Editing a minibinder against the mRNA interferase MazF2

The binder covers a surface of MazF2, a bacterial mRNA interferase, that takes in several strands, the loops beside them and helices that include the one near the C-terminus. Hydrophobic side chains mingle here with charged ones and with backbone groups available for hydrogen bonding. All structures and outcomes below are computed, with effects on binding inferred from models of the complex and none measured.

Target sequence: MTSKSFLIIQANEFNRSKINTVIVAVITSNLALASAPGNVHLGSRSSGLPKESVVNISQLITIDRRFLTERIRPIEPQKMKEVEAGIRLVLAL

Starting binder, 90 residues: MMSRRERHRFFLLQLRIQFRAAARAGRLSADLQREFRRIYRAVLEGPDDPELIRRLIAILERAGDGEPSDVPPEPGLIIKAPAGAAAAAQ

Computed backbone of the complex, before any changes:
């Protein structure tokens, strides 16, 4: 059985809702994806993950809130700014 | 940093992502799917109307299986979950 890493990106407007699912971006150790437009590199130390990784902005999915059990750490604020910029780029906002 | 307009557009996209996931999982009746699409189009094409947004959220809340989490999700939090968690939500 394997686990995967995700970054919670859901807008604050959903926080008070009773919607059971949360929007996340997939985090992968496939570093080739770091060169894709809008994706964000995470170093292992700053992310708290065992390996350097990439936030894949093109892969926004939902997961049930019941699976939000293993909390690693908040992403660095500067990296969150990069994620937001990637979202603007990829989603043509 | 995102402008107010950009944050609003991102929020609308997130509503659509939530809708598509709920529909694929069979959690929305055909009537509710039609109602969501009608209201969503009105939101995209008309002036901002907070009541329409509330109605879209209400539809998505009905798609849930009933028991909300006590802990609100924290934007920016890195988490781990079982690899099948995304598939289980479908």
């Amino acid at each position: 059985m394997t686990s995967k890493s995700f970054l919670i990106i859901q807008a604050n407007e959903f926080n008070r809702s009773k919607i059971n699912t949360v929007i996340v971006a997939v985090i992968t150790s496939n570093l080739a994806l770091a060169s894709a437009p809008g994706n964000v590199h995470l170093g292992s130390r700053s992310s708290g993950l065992p390996k350097e990784s990439v936030v894949n902005i093109s892969q926004l999915i939902t997961i049930d809130r019941r699976f939000l059990t293993e909390r690693i750490r908040p992403i660095e604020p500067q990296k969150m700014k990069e994620v937001e910029a990637g979202i603007r780029l990829v989603l043509a906002l | 940093m995102m402008s107010r307009r950009e944050r609003h557009r991102f929020f609308l996209l997130q509503l659509r992502i939530q809708f598509r996931a709920a529909a694929r999982a069979g959690r929305l009746s055909a009537d509710l799917q039609r109602e969501f699409r009608r209201i969503y189009r009105a939101v995209l094409e008309g002036p901002d109307d907070p009541e329409l947004i509330r109605r879209l959220i209400a539809i998505l809340e009905r798609a849930g299986d009933g028991e909300p989490s006590d802990v609100p999700p924290e934007p920016g939090l890195i988490i781990k979950a079982p690899a099948g968690a995304a598939a289980a939500a479908q």

The binder meets this surface mainly through its first helix, a long loop and a short strand near its C-terminus. Edits always refer to the binder. Each mutant is made from and compared with the baseline, the best design so far.

Mutant 1. I57L, in the binder's third helix, scores level with the baseline. Isoleucine only grazes target S17 and I19, while leucine leans against target F14. Moving the branch point changes the partner with no evident benefit, and the edit is not kept.

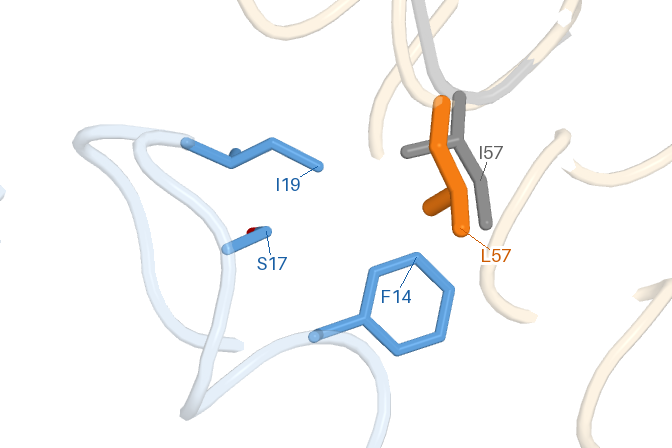
I57L beside target F14, S17 and I19, with the old side chain gray, the new one orange and target residues blue. Each close-up shows one of several predicted models, with close polar atoms joined by dashes; the discussion ignores those that don't recur across predictions.

Mutant 2. Q18E, E61T and L77Y together score far below the baseline and are discarded. Before the edits, Q18 in the first helix hydrogen-bonds to target Q10 and T21, E61 in the third helix bonds to the backbone of target K18, and L77 in the strand lies against target I8, R71, R73 and P74. The mutant cannot be placed reliably on the target, so its contacts are unknown. Glutamate lacks glutamine's hydrogen-bond donor, which may matter, but no single edit can be blamed.

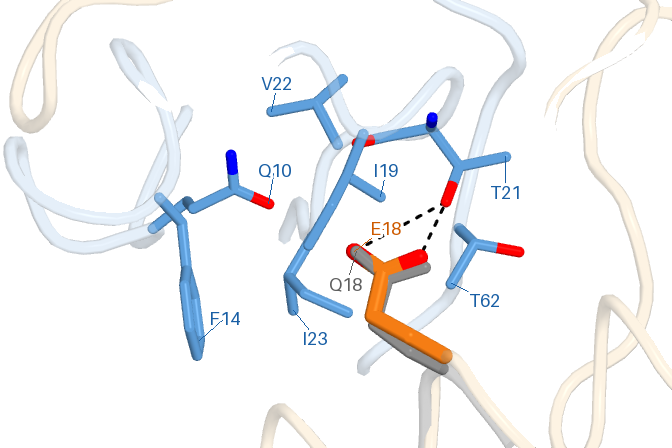
Q18E with target Q10, T21 and I23 among the surrounding residues.

Mutant 3. I79V, in the binder's strand, leaves predicted binding about the same. Valine keeps the backbone pairing with target F6 and the contact with F6 and I8, but no longer reaches L68 or R71. Those outer contacts appear dispensable, and the baseline stands.

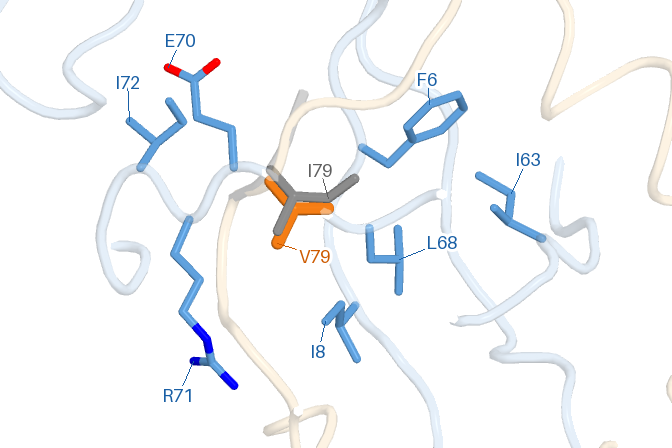
I79V among target F6, I8, L68 and R71.

Mutant 4. M1S, M2F and G84E are jointly predicted to improve binding. In the N-terminal loop, M2 rests on target R88 alone, whereas phenylalanine spreads over target E84, I87, R88 and L93. Binder S1 makes a backbone hydrogen bond to target E84, which methionine only brushed. In the binder's fourth helix, the new glutamate just reaches target T2, where glycine had no lasting contact. The ring's wider coverage is a plausible source of the gain, though no mutant isolates it. All three edits enter the baseline.

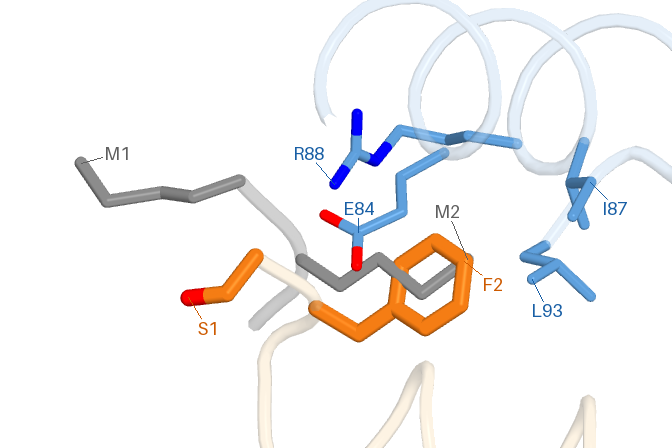
M2F and M1S next to target E84, I87, R88 and L93.

Mutant 5. F10W, in the first helix, scores above the baseline and is carried forward. Both rings contact target I9, I87, L91 and L93, so new partners do not explain the gain. The larger indole probably fills this hydrophobic patch more completely and shields more of it from water.

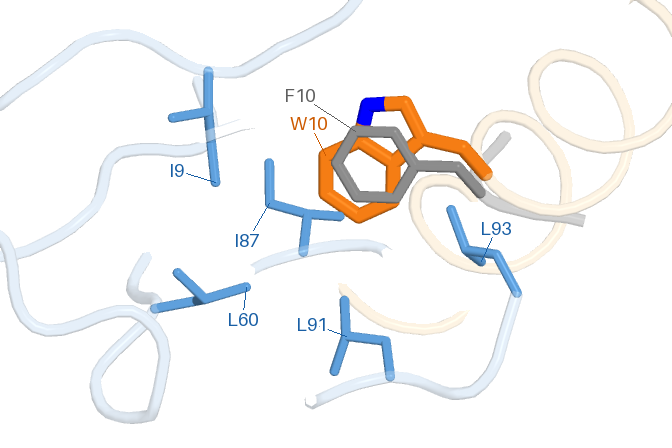
F10W against target I9, I87, L91 and L93.

Mutant 6. With K80R, in the strand, predicted binding holds steady. Arginine retains lysine's backbone pairing with target E70 and its contact with E70 and I72, and it also touches S3 and hydrogen-bonds to S5. Binder P73 and I78 meanwhile lose contact with target N15 and I27, respectively. The extra bond brings no net gain, so lysine stays.

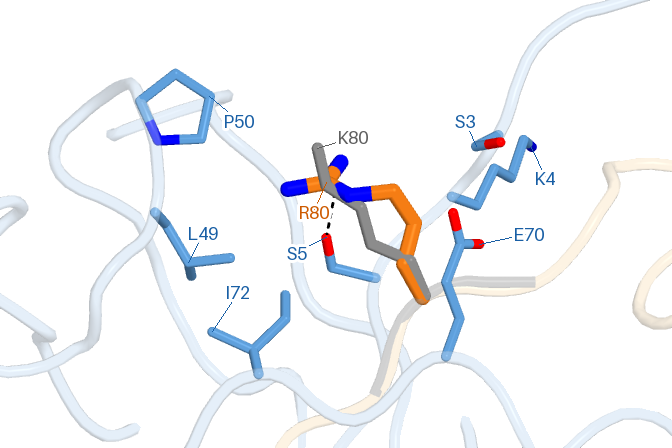
K80R near target S3, S5, E70 and I72.

Mutant 7. L77Q scores on a par with the baseline and is set aside. Glutamine preserves this strand position's backbone pairing with target I8 and still lies along R71 and R73. It gives up side-chain contact with I8 and P74 but hydrogen-bonds to the backbone of R73. A polar group seems acceptable among these arginines.

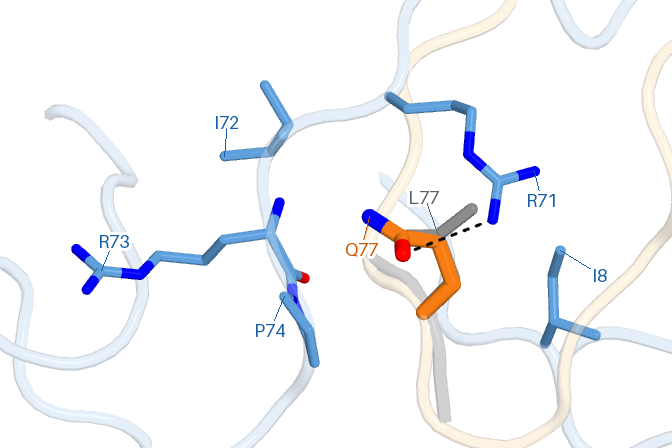
L77Q beside target I8, R71, R73 and P74.

Mutant 8. D65M, in the long loop, makes no appreciable difference to predicted binding. Aspartate and methionine alike merely skim target N20. The starting model's salt bridge from D65 to target R66 is absent from this baseline, which may be why removing the charge costs so little. The edit is not adopted.

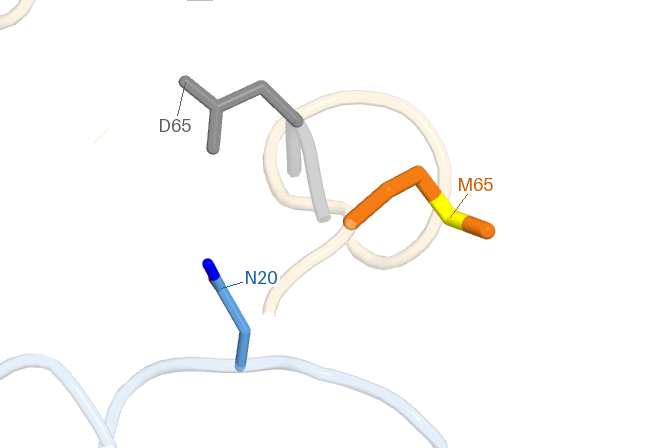
D65M near target N20.

Mutant 9. I79V, now made on the baseline carrying F2 and W10, scores about even with it. Valine holds on to target F6 and I8 and loses L68, while the salt bridge from binder E74 to target R71 drops out. Both backgrounds tolerate the smaller branched side chain, but isoleucine remains.

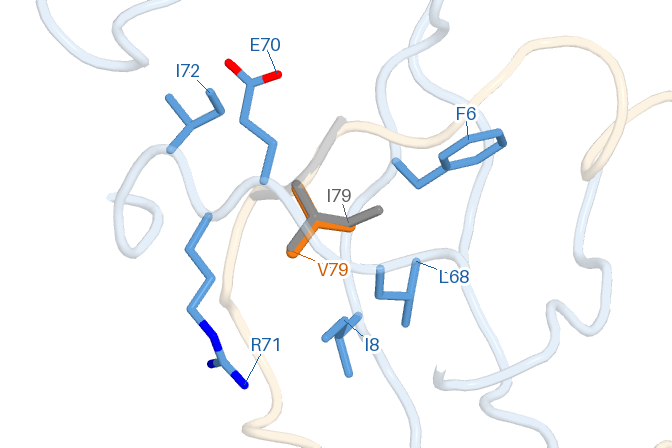
I79V with target F6, I8 and L68.

Mutant 10. Q14D, in the first helix, is predicted to impair binding severely and is rejected. Glutamine sits among target Q10, F14 and I23 and hydrogen-bonds to the backbone of A11. Aspartate keeps a bond to that backbone and touches A11, F14 and I23, but loses Q10. Nearby, binder W10 gains contacts with target I9 and A11 while leaving L93, and binder Q18 stops resting against target T21. The shorter side chain probably fits less well, with the added cost of holding a charge against hydrophobic neighbours.

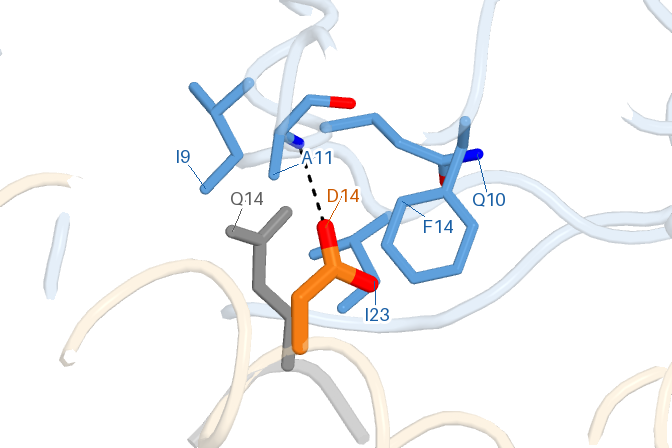
Q14D among target Q10, A11, F14 and I23.

Mutant 11. R9I, F11M and Q14S, all in the first helix, score below the baseline and are dropped. Isoleucine touches target L93 as arginine did. Methionine hardly reaches target F14, where phenylalanine covered both E13 and F14. Serine contacts only target F14, losing Q10, I23 and the bond to A11, and binder W10 again leaves target L93. The result fits a need for glutamine's reach at position 14, but the lost ring at 11 or the edit at 9 could also contribute.

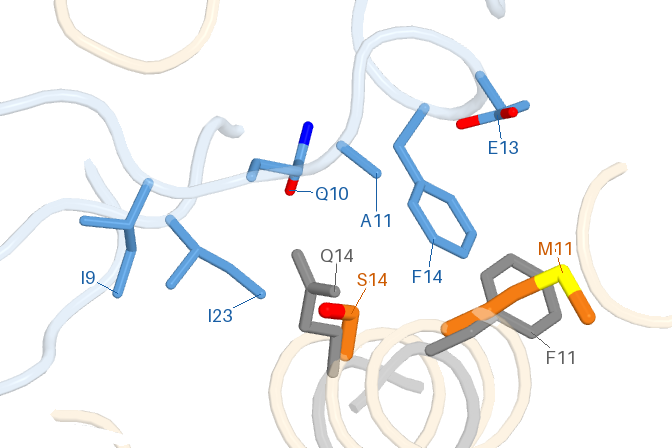
Q14S and F11M facing target Q10, A11, E13, F14 and I23.

Mutant 12. G66A, in the long loop, neither improves nor impairs predicted binding. Glycine makes a backbone hydrogen bond to target N20, while alanine only comes close to it. That bond appears to count for little, and the baseline is unchanged.

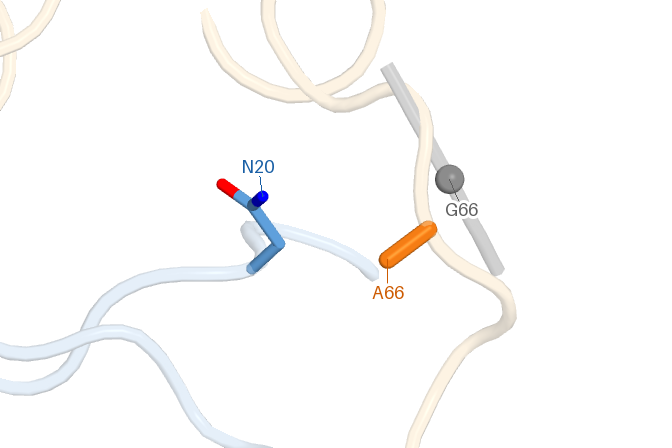
G66A beside target N20.

Mutant 13. K80M scores much as the baseline does and is not retained. Methionine keeps the strand's backbone pairing with target E70, lies against E70 and I72, and also reaches S3. Since lysine, arginine and methionine fare alike, a positive charge seems unnecessary despite the neighbouring glutamate.

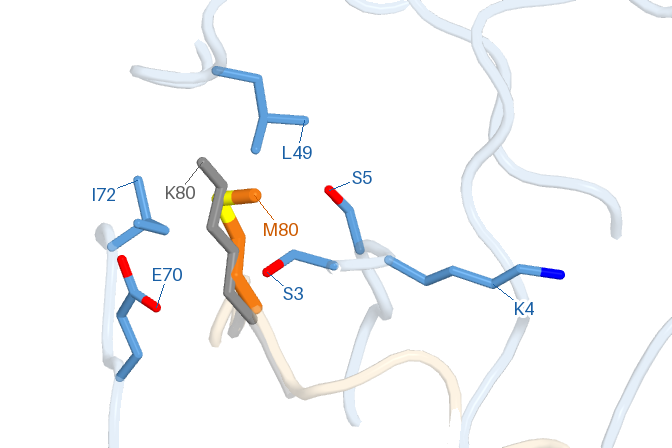
K80M near target S3, E70 and I72.

Mutant 14. For L77R, the prediction is essentially unchanged. Arginine maintains the strand's pairing with target I8 and touches R71 and P74, but loses side-chain contact with I8 and R73 and brings a like charge close to R71. Binder V71 gains a backbone hydrogen bond to target R65. Leucine stays, though its interchangeability with glutamine and arginine suggests that the backbone does much of the work here.

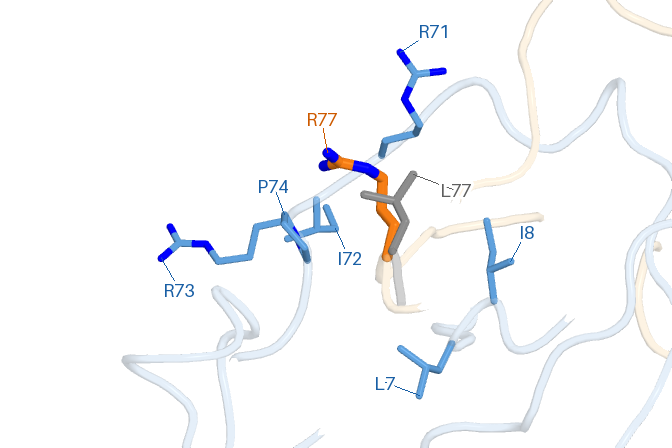
L77R alongside target I8, R71, R73 and P74.

Mutant 15. A85S, in the fourth helix, scores alongside the baseline and is passed over. Both small side chains rest on target F67, and the hydroxyl finds no hydrogen-bond partner on the target. Binder Q14 loses contact with target Q10 at no apparent cost, so that loss alone is unlikely to explain mutant 10.

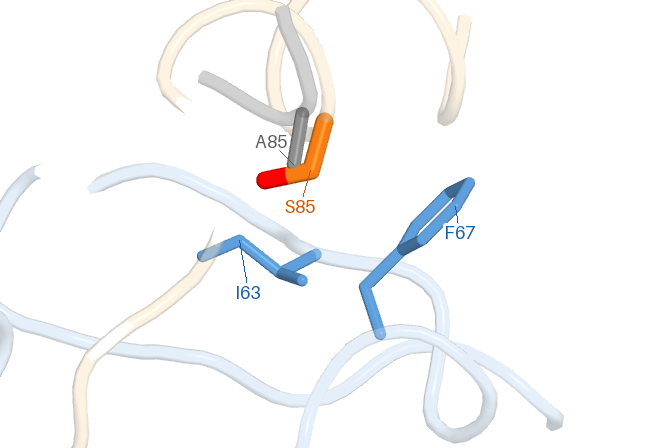
A85S next to target I63 and F67.

Mutant 16. R9V, L13V and P73S together leave predicted binding roughly where it was. In the first helix, V9 keeps arginine's contact with target L93, while V13 mostly withdraws from leucine's partner, target L91. In the long loop, proline nestles among target I8, N15, V22 and R65; serine still touches V22 and hydrogen-bonds to N15 and R65. Binder W10 trades target L93 for L60. Gains and losses may cancel, and none of the edits is kept.

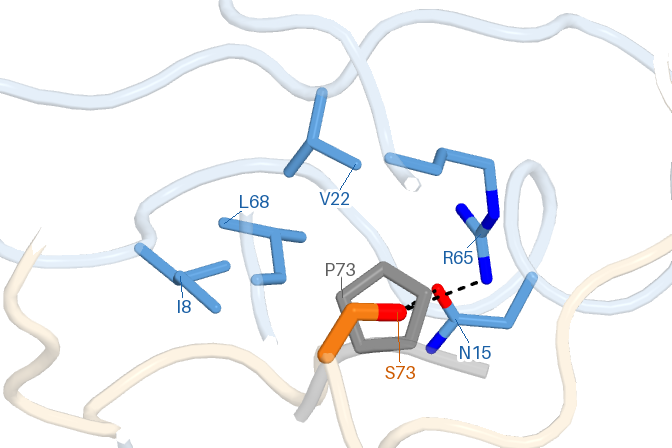
P73S among target I8, N15, V22 and R65.

Mutant 17. P75E, in the loop just before the strand, is predicted to improve binding and joins the baseline. Proline lies against target A11 and N12, whereas glutamate contacts Q10 and makes a backbone hydrogen bond to N12. Binder E6, F11 and Q18 pick up contacts with target L93, A11 and F14, respectively. Replacing the rigid proline may let the loop settle better. The gain comes despite a like charge near target E84 and the loss of the salt bridge from binder E74 to target R71, so charge pairing does not readily explain it.

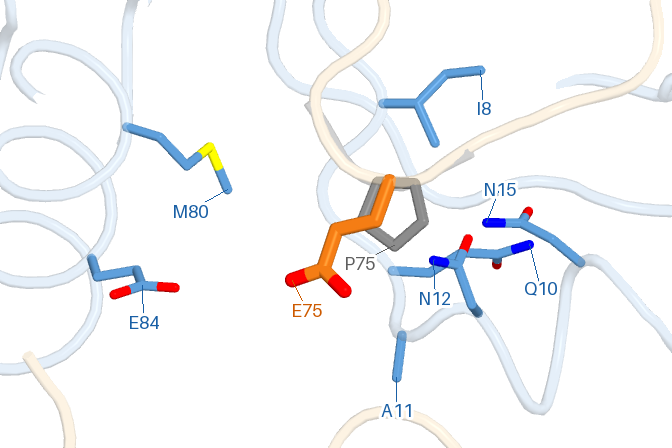
P75E with target Q10, A11, N12 and E84.

Mutant 18. Q90M, at the binder's C-terminus, scores no differently from the baseline to any meaningful degree. Glutamine brushes target I61, and methionine brushes Q59 and I61. The tail seems too loosely engaged for its chemistry to matter, and the edit is left out.

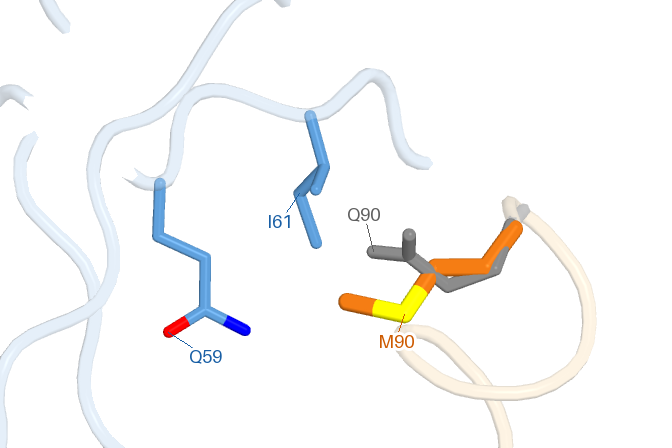
Q90M near target Q59 and I61.

The best design overall is mutant 17, which carries M1S, M2F, F10W, P75E and G84E. It scores far above the starting binder, and its interface is predicted with confidence.

Final binder: SFSRRERHRWFLLQLRIQFRAAARAGRLSADLQREFRRIYRAVLEGPDDPELIRRLIAILERAGDGEPSDVPPEEGLIIKAPAEAAAAAQ

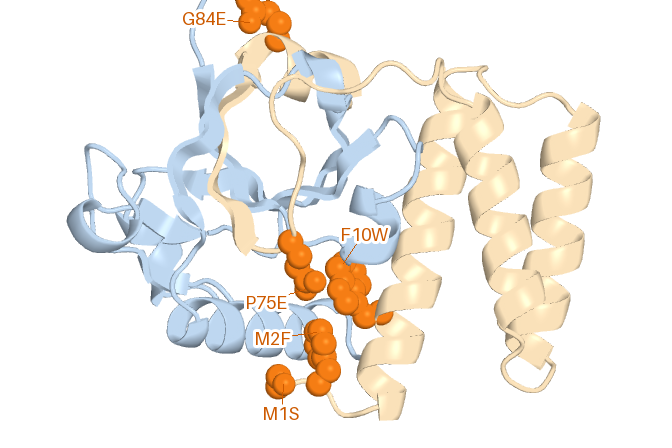
The final complex, with the target pale blue, the binder pale orange and the side chains that differ from the start as orange spheres.

The predictions favor a binder that covers the hydrophobic patch of target I9, I87, L91 and L93 with large aromatic side chains. Tryptophan at binder position 10 has direct support, while phenylalanine at 2 is supported only as part of a group. Further along the first helix, they favor keeping Q14, long and neutral, against target A11, F14 and I23. Aspartate there is the clearest thing to avoid. Binder F11 on target F14 and Q18 bonded to target Q10 and T21 are also sensible to preserve, although their replacements score lower only alongside other edits.

The other anchor in the models is the binder's strand from 76 to 81, whose backbone pairs with target K4, F6, I8, E70, I72 and R73. Position 79 accepts either isoleucine or valine against target F6 and I8, and positions 77 and 80 take long side chains of varied polarity. Just before the strand, glutamate at 75 is favored over proline. The edits tried at binder positions 57, 65, 66, 85 and 90 offer no predicted gain, so these outlying contacts look less rewarding than a close fit at the first helix and the entry to the strand.